# Side Chains at the Interface of a Minibinder and an AraC Effector-Binding Domain

The target was an AraC effector-binding domain-containing protein from Bacteroidota, and the binder was a minibinder of 71 residues.

Target sequence: MVIKSIPAIPVLFFTTRTTLKDIAKYVGTVAKQLYAVAAKQELLPTGPLQWVYWGADGKPDTVFTLEIALPIDGLPKEESLFLYKELPPFECAITLHHGAWEHLYETYDRVIGDIYANGKQLSGFCREKYIYMDFNHPANNLTEVQIGIK

Starting binder sequence: KKKDDDDDDKERLEELVDKLAEKLSDNEDFDDGEIFMVVGFVRRFYFIYKYTNGGDVDDFFEFLEKFIDSL

Predicted complex (target, then binder):
């Protein structure tokens, strides 16, 4: 198990309070719009798109926070659908997932299992960095999984 | 017995995930990438729920069935 303290990251982001039932309505357009707004405002992406979520306890009806964040260099020049902040630093168990996202759950099972086996608990804060995405060849995907600990 | 229950739970999850993907693909508002992300998120939440709820996932399946039926 590899533990890291992640530093603060300036991002252009979308935030919402949602449940698993409603998550599909946000997945469909937000990532595309984030990149489009960044390009329009000449903000330089500095790292992979991230899905950030916290307050999920796994129960189906729990309202939790989902943020979809693009690390950037520069400040937004005008208002848009998206906000600007620094993602806070946090302590996490970190690992790389090589391959299709349909197998990400196996990585979650392993990492969360390792956290508990080492006497730690979930903080409830999770991040995924989509380092490389190839929808035509998902076996080439590279995803960094960061599971918050306490 | 616990192992048999875990295998049954994994099979049930896969059945429901397949059905969810079919429902989302019939909905013209979702492209393949979006469907893939939603299905993958459901699978990850299953394990968060499993570990935080002592391995009992029956309520997760009930929620997922309701979600599929609402589409």

All structures and binding effects described here were computed; nothing was measured.

The site combined the target's helical residues L20 to A24 and W101 to Y116, strand residues such as W51, Y53, F64 and E128, and a loop from A56 to D61. Helix 2 of the binder supplied most of the interface. Its F41 and F45 covered the target's hydrophobic strand residues, R44 formed a salt bridge with the target's E128, and Y51 hydrogen-bonded to the target's D109. Helix 3 added F60, F63 and F67 near the target's L20, K21 and P60. Each candidate below was compared with the template, meaning the best design so far, which at first was the starting design.

## The middle of helix 2 and the target's strands

The first candidate carried F30L + M37L + F45E + D59E. Relative to the template, these edits made the predicted interaction with the target much weaker. In the template, F30 rested on the target's A24, M37 on V27, W51, W101 and Y130, and F45 on L20, Y53, A56 and F64, while D59 only grazed P60. The candidate's own contacts could not be read reliably. F45E probably contributed, since it set a charged side chain among largely hydrophobic target residues, but the four edits were not separated.

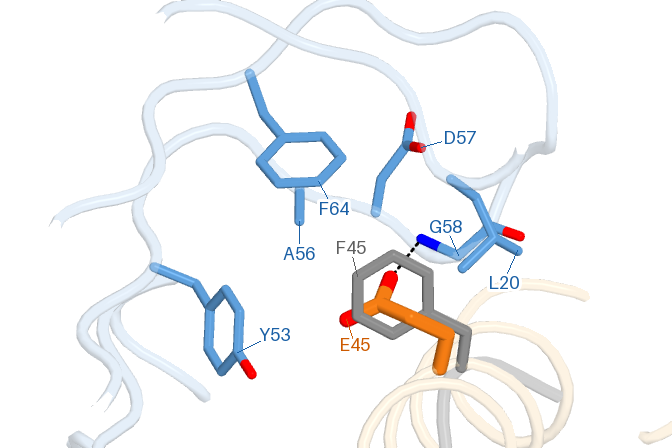
Close-up of F45E, with the old side chain in gray, the new one in orange and the target's L20, Y53, A56, D57, G58 and F64 in blue. Throughout, dashed lines are the polar contacts of just the one model drawn; only those that persist from model to model count as bonds in the text.

The next candidate combined E14I + M37L + V38L + F47R. When it came to this set, predicted binding to the target got much worse. The template's M37 lay against the target's V27, W51, W101 and Y130, its V38 against A24 and V27, and its F47 against Y105 and D109; E14, on helix 1, made only slight contact with Y105. No dependable contacts were available for the replacements. F47R exchanged an aromatic side chain for a charged one beside the target's Y105, a plausible but unisolated source of loss.

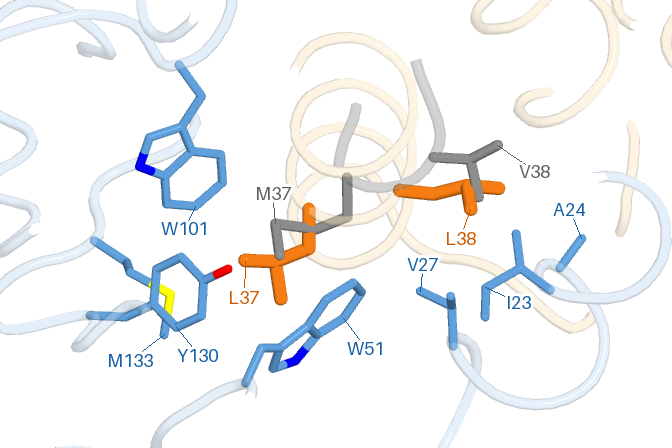
Close-up of M37L and V38L, with the target's I23, A24, V27, W51, W101, Y130 and M133.

E34F + F47A followed, both on helix 2. These edits in the binder, when compared with the template, produced looser binding in the prediction. E34 had sat against the target's G28, and F47 against Y105 and D109. The new contacts were too uncertain to describe. Alanine is far smaller than phenylalanine, so F47A may have left the target's Y105 poorly covered, though the share due to E34F is unknown.

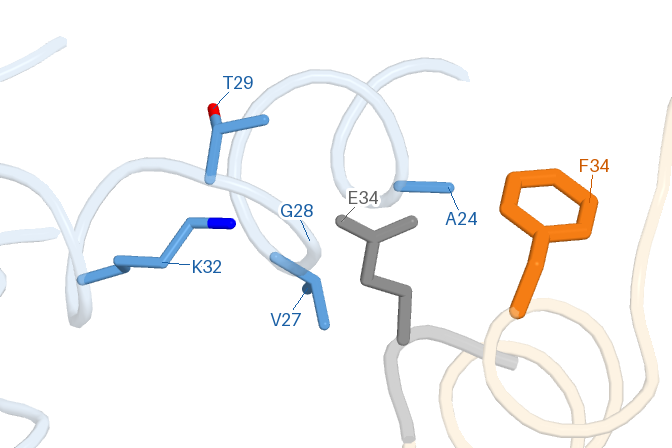
Close-up of E34F, with the target's A24, V27, G28, T29 and K32.

Another candidate changed four helix 2 positions at once: F41Y + R43I + R44F + F45Y. Owing to these edits, the complex was predicted to weaken. The template's F41 covered the target's I23, W51, Y53 and F64, while F45 covered L20, Y53, A56 and F64. R43 hydrogen-bonded to the backbone of the target's E102 and touched Y105; R44 contacted L104 and Y108 and paired with E128. The variant's contacts remained unresolved. Neither isoleucine nor phenylalanine can replace an arginine's charge, so losing the E128 salt bridge may have mattered, but no single edit can be blamed.

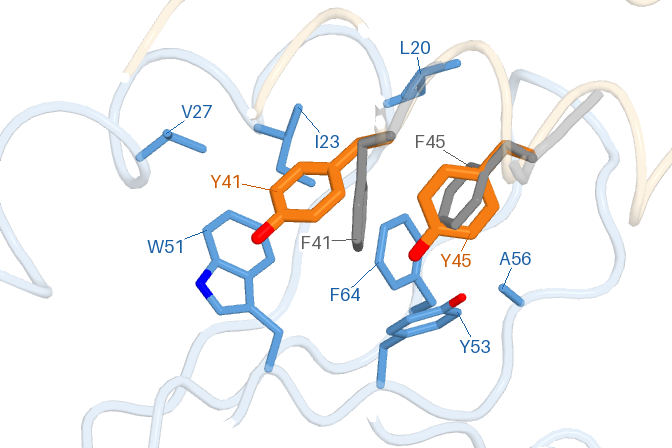
Close-up of F41Y and F45Y, with the variant laid onto the earlier design's pose and the target's L20, I23, V27, W51, Y53, A56 and F64 drawn.

## The D109 end of helix 2, and helix 3

E14W + F47R + Y51V + F63M spanned all three helices. With these edits in place, the target was predicted to be engaged far worse than by the template. Y51 had hydrogen-bonded to both the backbone and side chain of the target's D109 and packed against I112 and G113. F47 had covered Y105 and D109, F63 had covered L20, K21 and P60, and E14 had lightly touched Y105. The candidate's contacts could not be assigned with confidence. Valine has no hydroxyl, so Y51V could not preserve the tyrosine's hydrogen bonds; that probably contributed, alongside three untested shares.

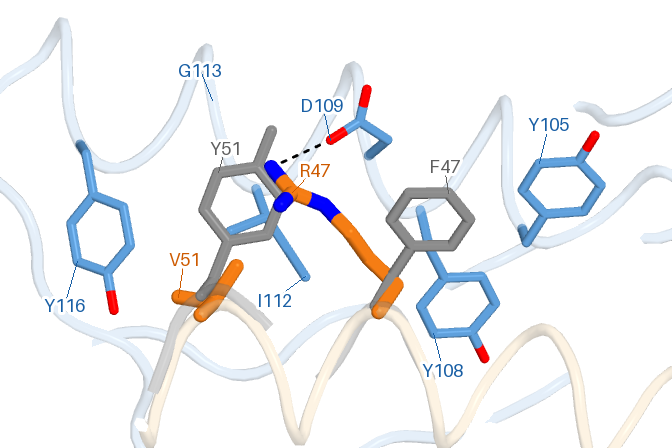
Close-up of Y51V and F47R, with the target's Y105, Y108, D109, I112, G113 and Y116.

I48V was a single edit on helix 2. Against the target, the I48V variant was predicted to perform far worse than the template. I48 had made only light contacts with the target's Y53, A56, D57, G58, Y108 and I112, and the valine's contacts were not reliably resolved. Valine is slightly smaller, which may have loosened the fit, but such modest contacts do not explain so large a predicted loss.

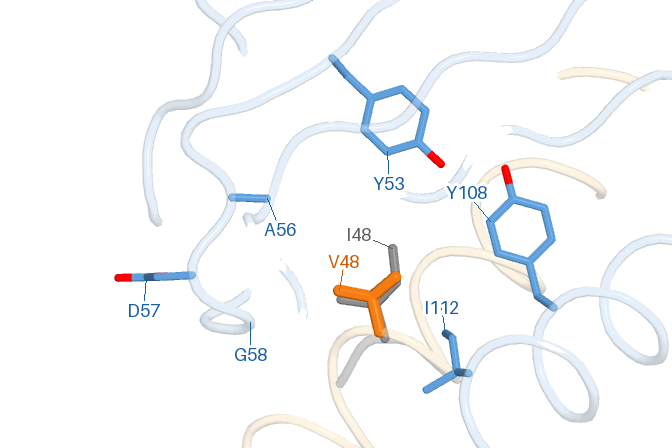
Close-up of I48V, with the target's Y53, A56, D57, G58, Y108 and I112.

The following candidate joined F36V + R44T on helix 2 to F63W + F67L on helix 3. Relative to the template, these edits made the modelled interaction much weaker. F36 had packed on the target's W101 and E102, R44 on L104 and Y108 with a salt bridge to E128, F63 on L20, K21 and P60, and F67 on K21. What replaced those contacts was unclear. Threonine is short and uncharged, so R44T could not keep the salt bridge, a likely but unproven part of the loss.

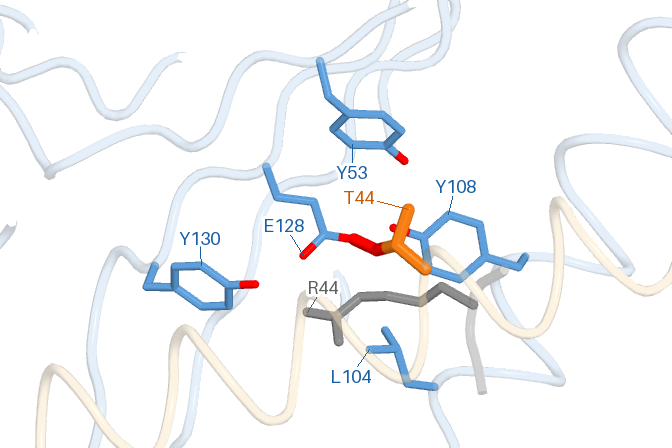
Close-up of R44T, with the target's Y53, L104, Y108, E128 and Y130.

## The W101 edge and the end of helix 3

F36I was tested alone. When it came to this edit, predicted binding to the target got better, so I36 entered the template. F36 had packed on the target's W101 and E102, whereas I36 kept only a light touch on E102. Elsewhere, F41 lost its contact with Y53. The contacts therefore do not explain the gain; they show only that the larger aromatic side chain was not needed here.

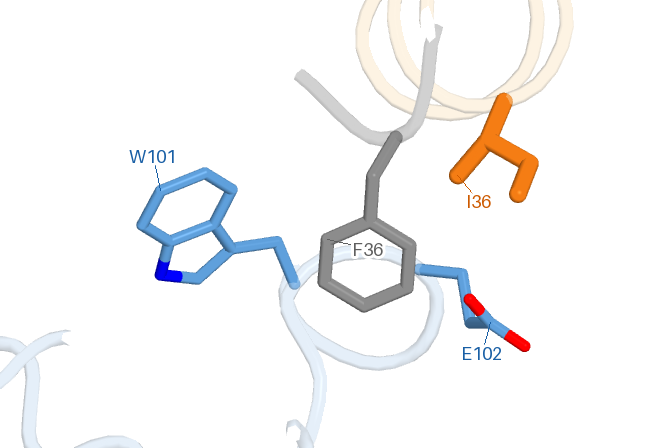
Close-up of F36I, with the target's W101 and E102.

F67L, near the end of helix 3, was also a single edit. F67L in the binder, when compared with the template, produced tighter binding in the prediction, and L67 was carried forward. F67 had covered the target's K21 and P60; L67 kept K21 alone. I48 gained a contact with G58, while M37 lost one with W101. This mixed exchange gives no clear reason for the improvement, although leucine evidently sufficed against K21 in the model.

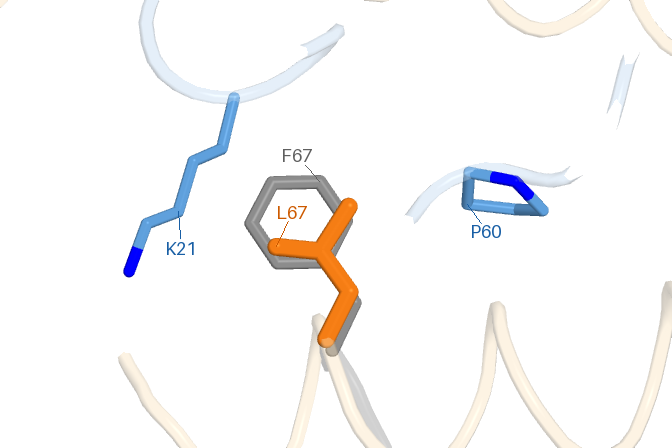
Close-up of F67L, with the target's K21 and P60.

## The tyrosine at D109

Y51M returned to the far end of helix 2. Owing to this edit, the complex was predicted to weaken greatly. Y51 had made hydrogen bonds to the backbone and side chain of the target's D109, with further packing on I112, G113 and Y116. The methionine's contacts could not be established. Methionine is hydrophobic and of fair size but lacks a hydroxyl, so the loss probably reflects the missing hydrogen bonds.

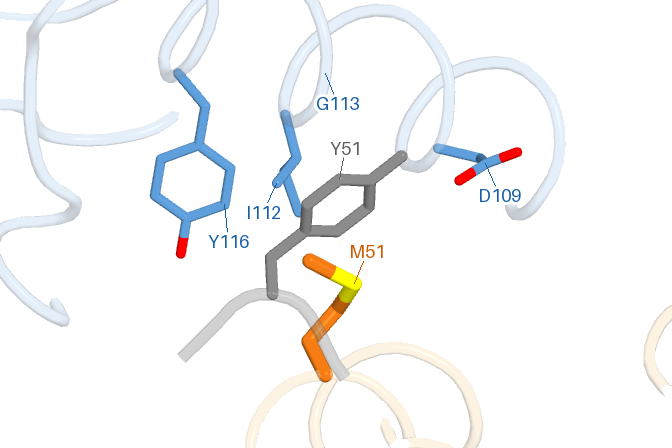
Close-up of Y51M, with the target's D109, I112, G113 and Y116.

## The A24 and V27 face

F30Y + M37I paired a loop edit with one on helix 2. With both in place, the target was predicted to be engaged better than by the template, which then took up Y30 and I37. F30 had only skimmed the target's K21, whereas Y30 hydrogen-bonded to that residue's backbone. M37 had packed on V27 and W51; I37 packed on A24 and V27 instead. V38 also gained contact with K21. The tyrosine's added hydroxyl offers a reasonable explanation, but the two edits were not tested apart.

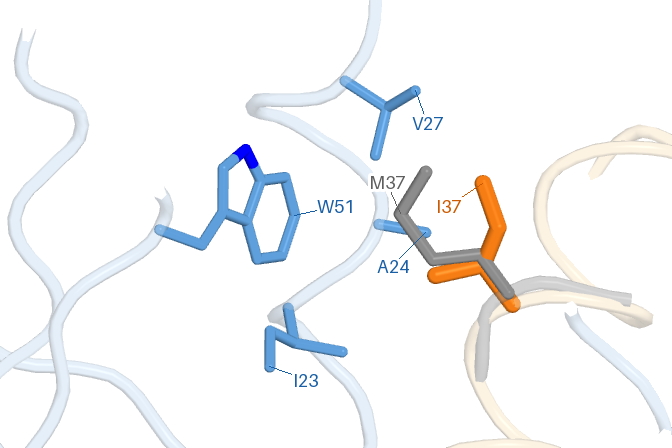
Close-up of M37I, with the target's I23, A24, V27 and W51.

I37V + F41W + F47I + F63S came next, the first three on helix 2 and the last on helix 3. Against the target, this variant was predicted to perform better than the template, and all four edits were kept. V37 retained A24 and V27. W41 held I23, W51 and Y53 and added E128; I47 held Y105 and D109 and added Y108. S63 still touched K59 and P60 and formed hydrogen bonds to the backbone and side chain of D61. K50 gained a salt bridge with D109, and F60 a contact with K59, while V38 lost K21 and I48 lost G58. The new polar contacts with D61 may have helped, but credit cannot be divided among the edits.

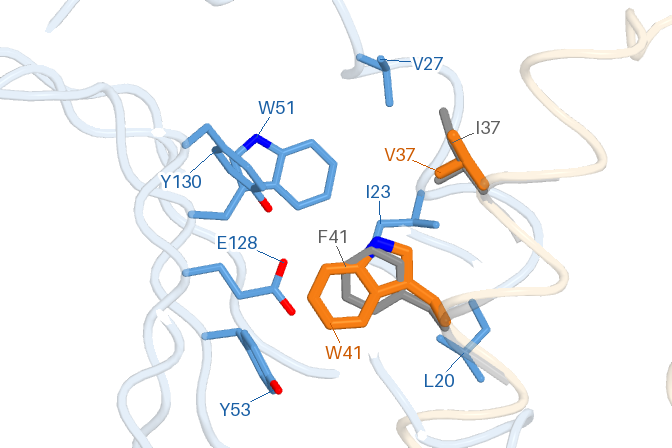
Close-up of F41W and I37V, with the target's L20, I23, V27, W51, Y53, E128 and Y130.

## The rim: helix 1, the K21 side and the D61 loop

E14Q was a single edit on helix 1. Relative to the template, it made the predicted interaction neither stronger nor weaker, and the template kept E14. The glutamate had barely reached the target's Y105, and the glutamine made no lasting contact. With so little contact to lose, the change of charge probably had little to act on.

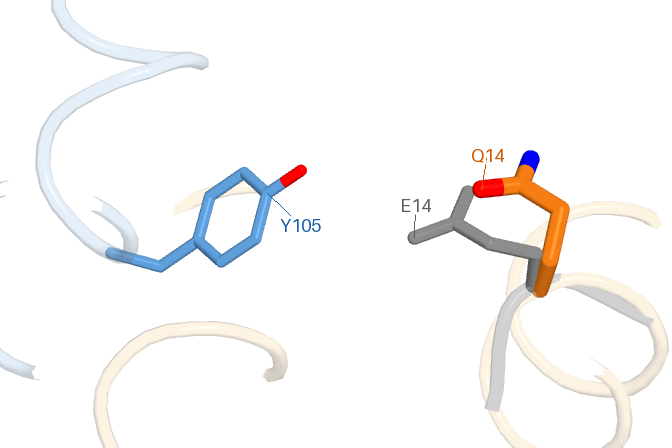
Close-up of E14Q, with the target's Y105.

V38I enlarged a side chain on helix 2. When it came to this edit, predicted binding to the target stayed where it was, and V38 remained. The valine had lightly touched the target's L20, K21 and A24; the isoleucine packed more firmly on K21 and A24. Y30, however, lost its hydrogen bond to the backbone of K21, which may have offset the benefit of the larger hydrophobic side chain.

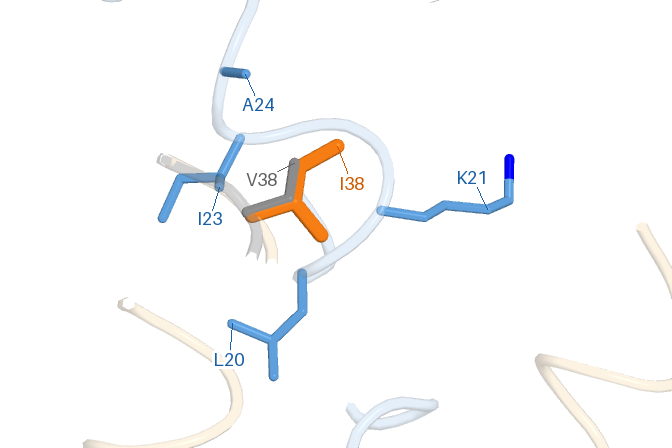
Close-up of V38I, with the target's L20, K21, I23 and A24.

V38I + Y49F combined that same edit with another on helix 2. Together in the binder, when compared with the template, they produced equivalent binding in the prediction, and neither was adopted. I38 again packed on the target's K21 and A24, and F49 kept the tyrosine's contacts with G58 and K59. Y49 had shown no hydrogen bond to the target, so losing its hydroxyl probably cost little.

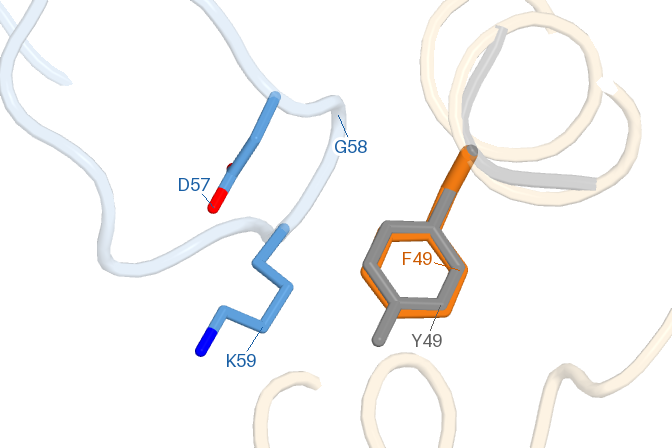
Close-up of Y49F, with the target's D57, G58 and K59.

K66R was made on helix 3. Owing to this edit, the complex was predicted to stay as strong as before, and K66 was retained. The lysine had no steady contact with the target, while the arginine formed a salt bridge with D61. F60 lost its contact with K59 at the same time, which may have cancelled the gain.

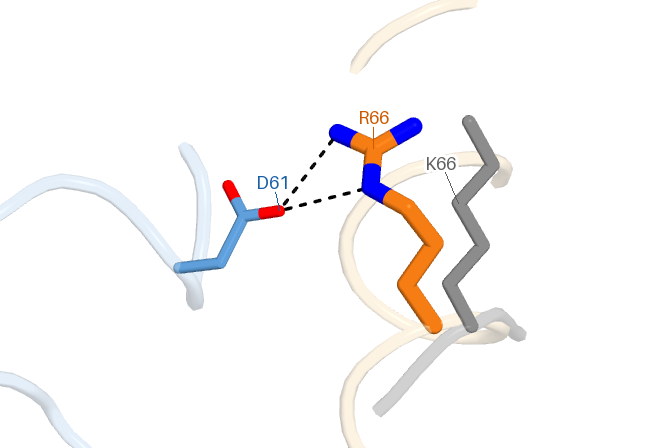
Close-up of K66R, with the target's D61.

## The final complex and what the target wants

The best design overall was therefore the template carrying F30Y + F36I + M37V + F41W + F47I + F63S + F67L, predicted to bind far better than the starting design.

Final binder sequence: KKKDDDDDDKERLEELVDKLAEKLSDNEDYDDGEIIVVVGWVRRFYIIYKYTNGGDVDDFFESLEKLIDSL

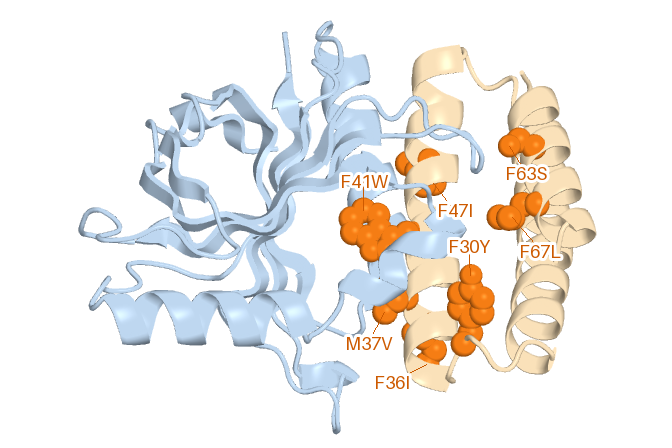
The whole final complex, with the target in pale blue, the binder in pale orange and the side chains that differ from the start as orange spheres.

The predictions favor a binder whose helix 2 carries the interface. The clearest requirement is a tyrosine at position 51, facing the target's D109: methionine alone was predicted to be far worse, and valine appeared in another losing set. Isoleucine at 48 also seems important, although its contacts do not show why.

Against the target's I23, W51 and Y53, position 41 suits a large aromatic side chain, with tryptophan in the final design. Position 45 is best left as phenylalanine; glutamate and tyrosine there both appeared in losing sets. Position 37 seems to favor valine or isoleucine over leucine beside A24 and V27, and position 47 a mid-sized hydrophobic side chain over alanine or arginine beside Y105. These preferences rest on combined edits. So does the advice to keep arginine at 44, opposite E128, where phenylalanine and threonine each accompanied a loss.

Around this core, smaller side chains can serve. Isoleucine at 36 and leucine at 67 were each favored alone, while serine at 63, near D61, and tyrosine at 30, near K21, came with favorable sets. Positions 14, 38, 49 and 66 tolerated the conservative edits E14Q, V38I, Y49F and K66R without a predicted gain. What the predictions advise against is removing the hydroxyl at 51, trimming position 48 and, with less certainty, placing charge at 45 or 47.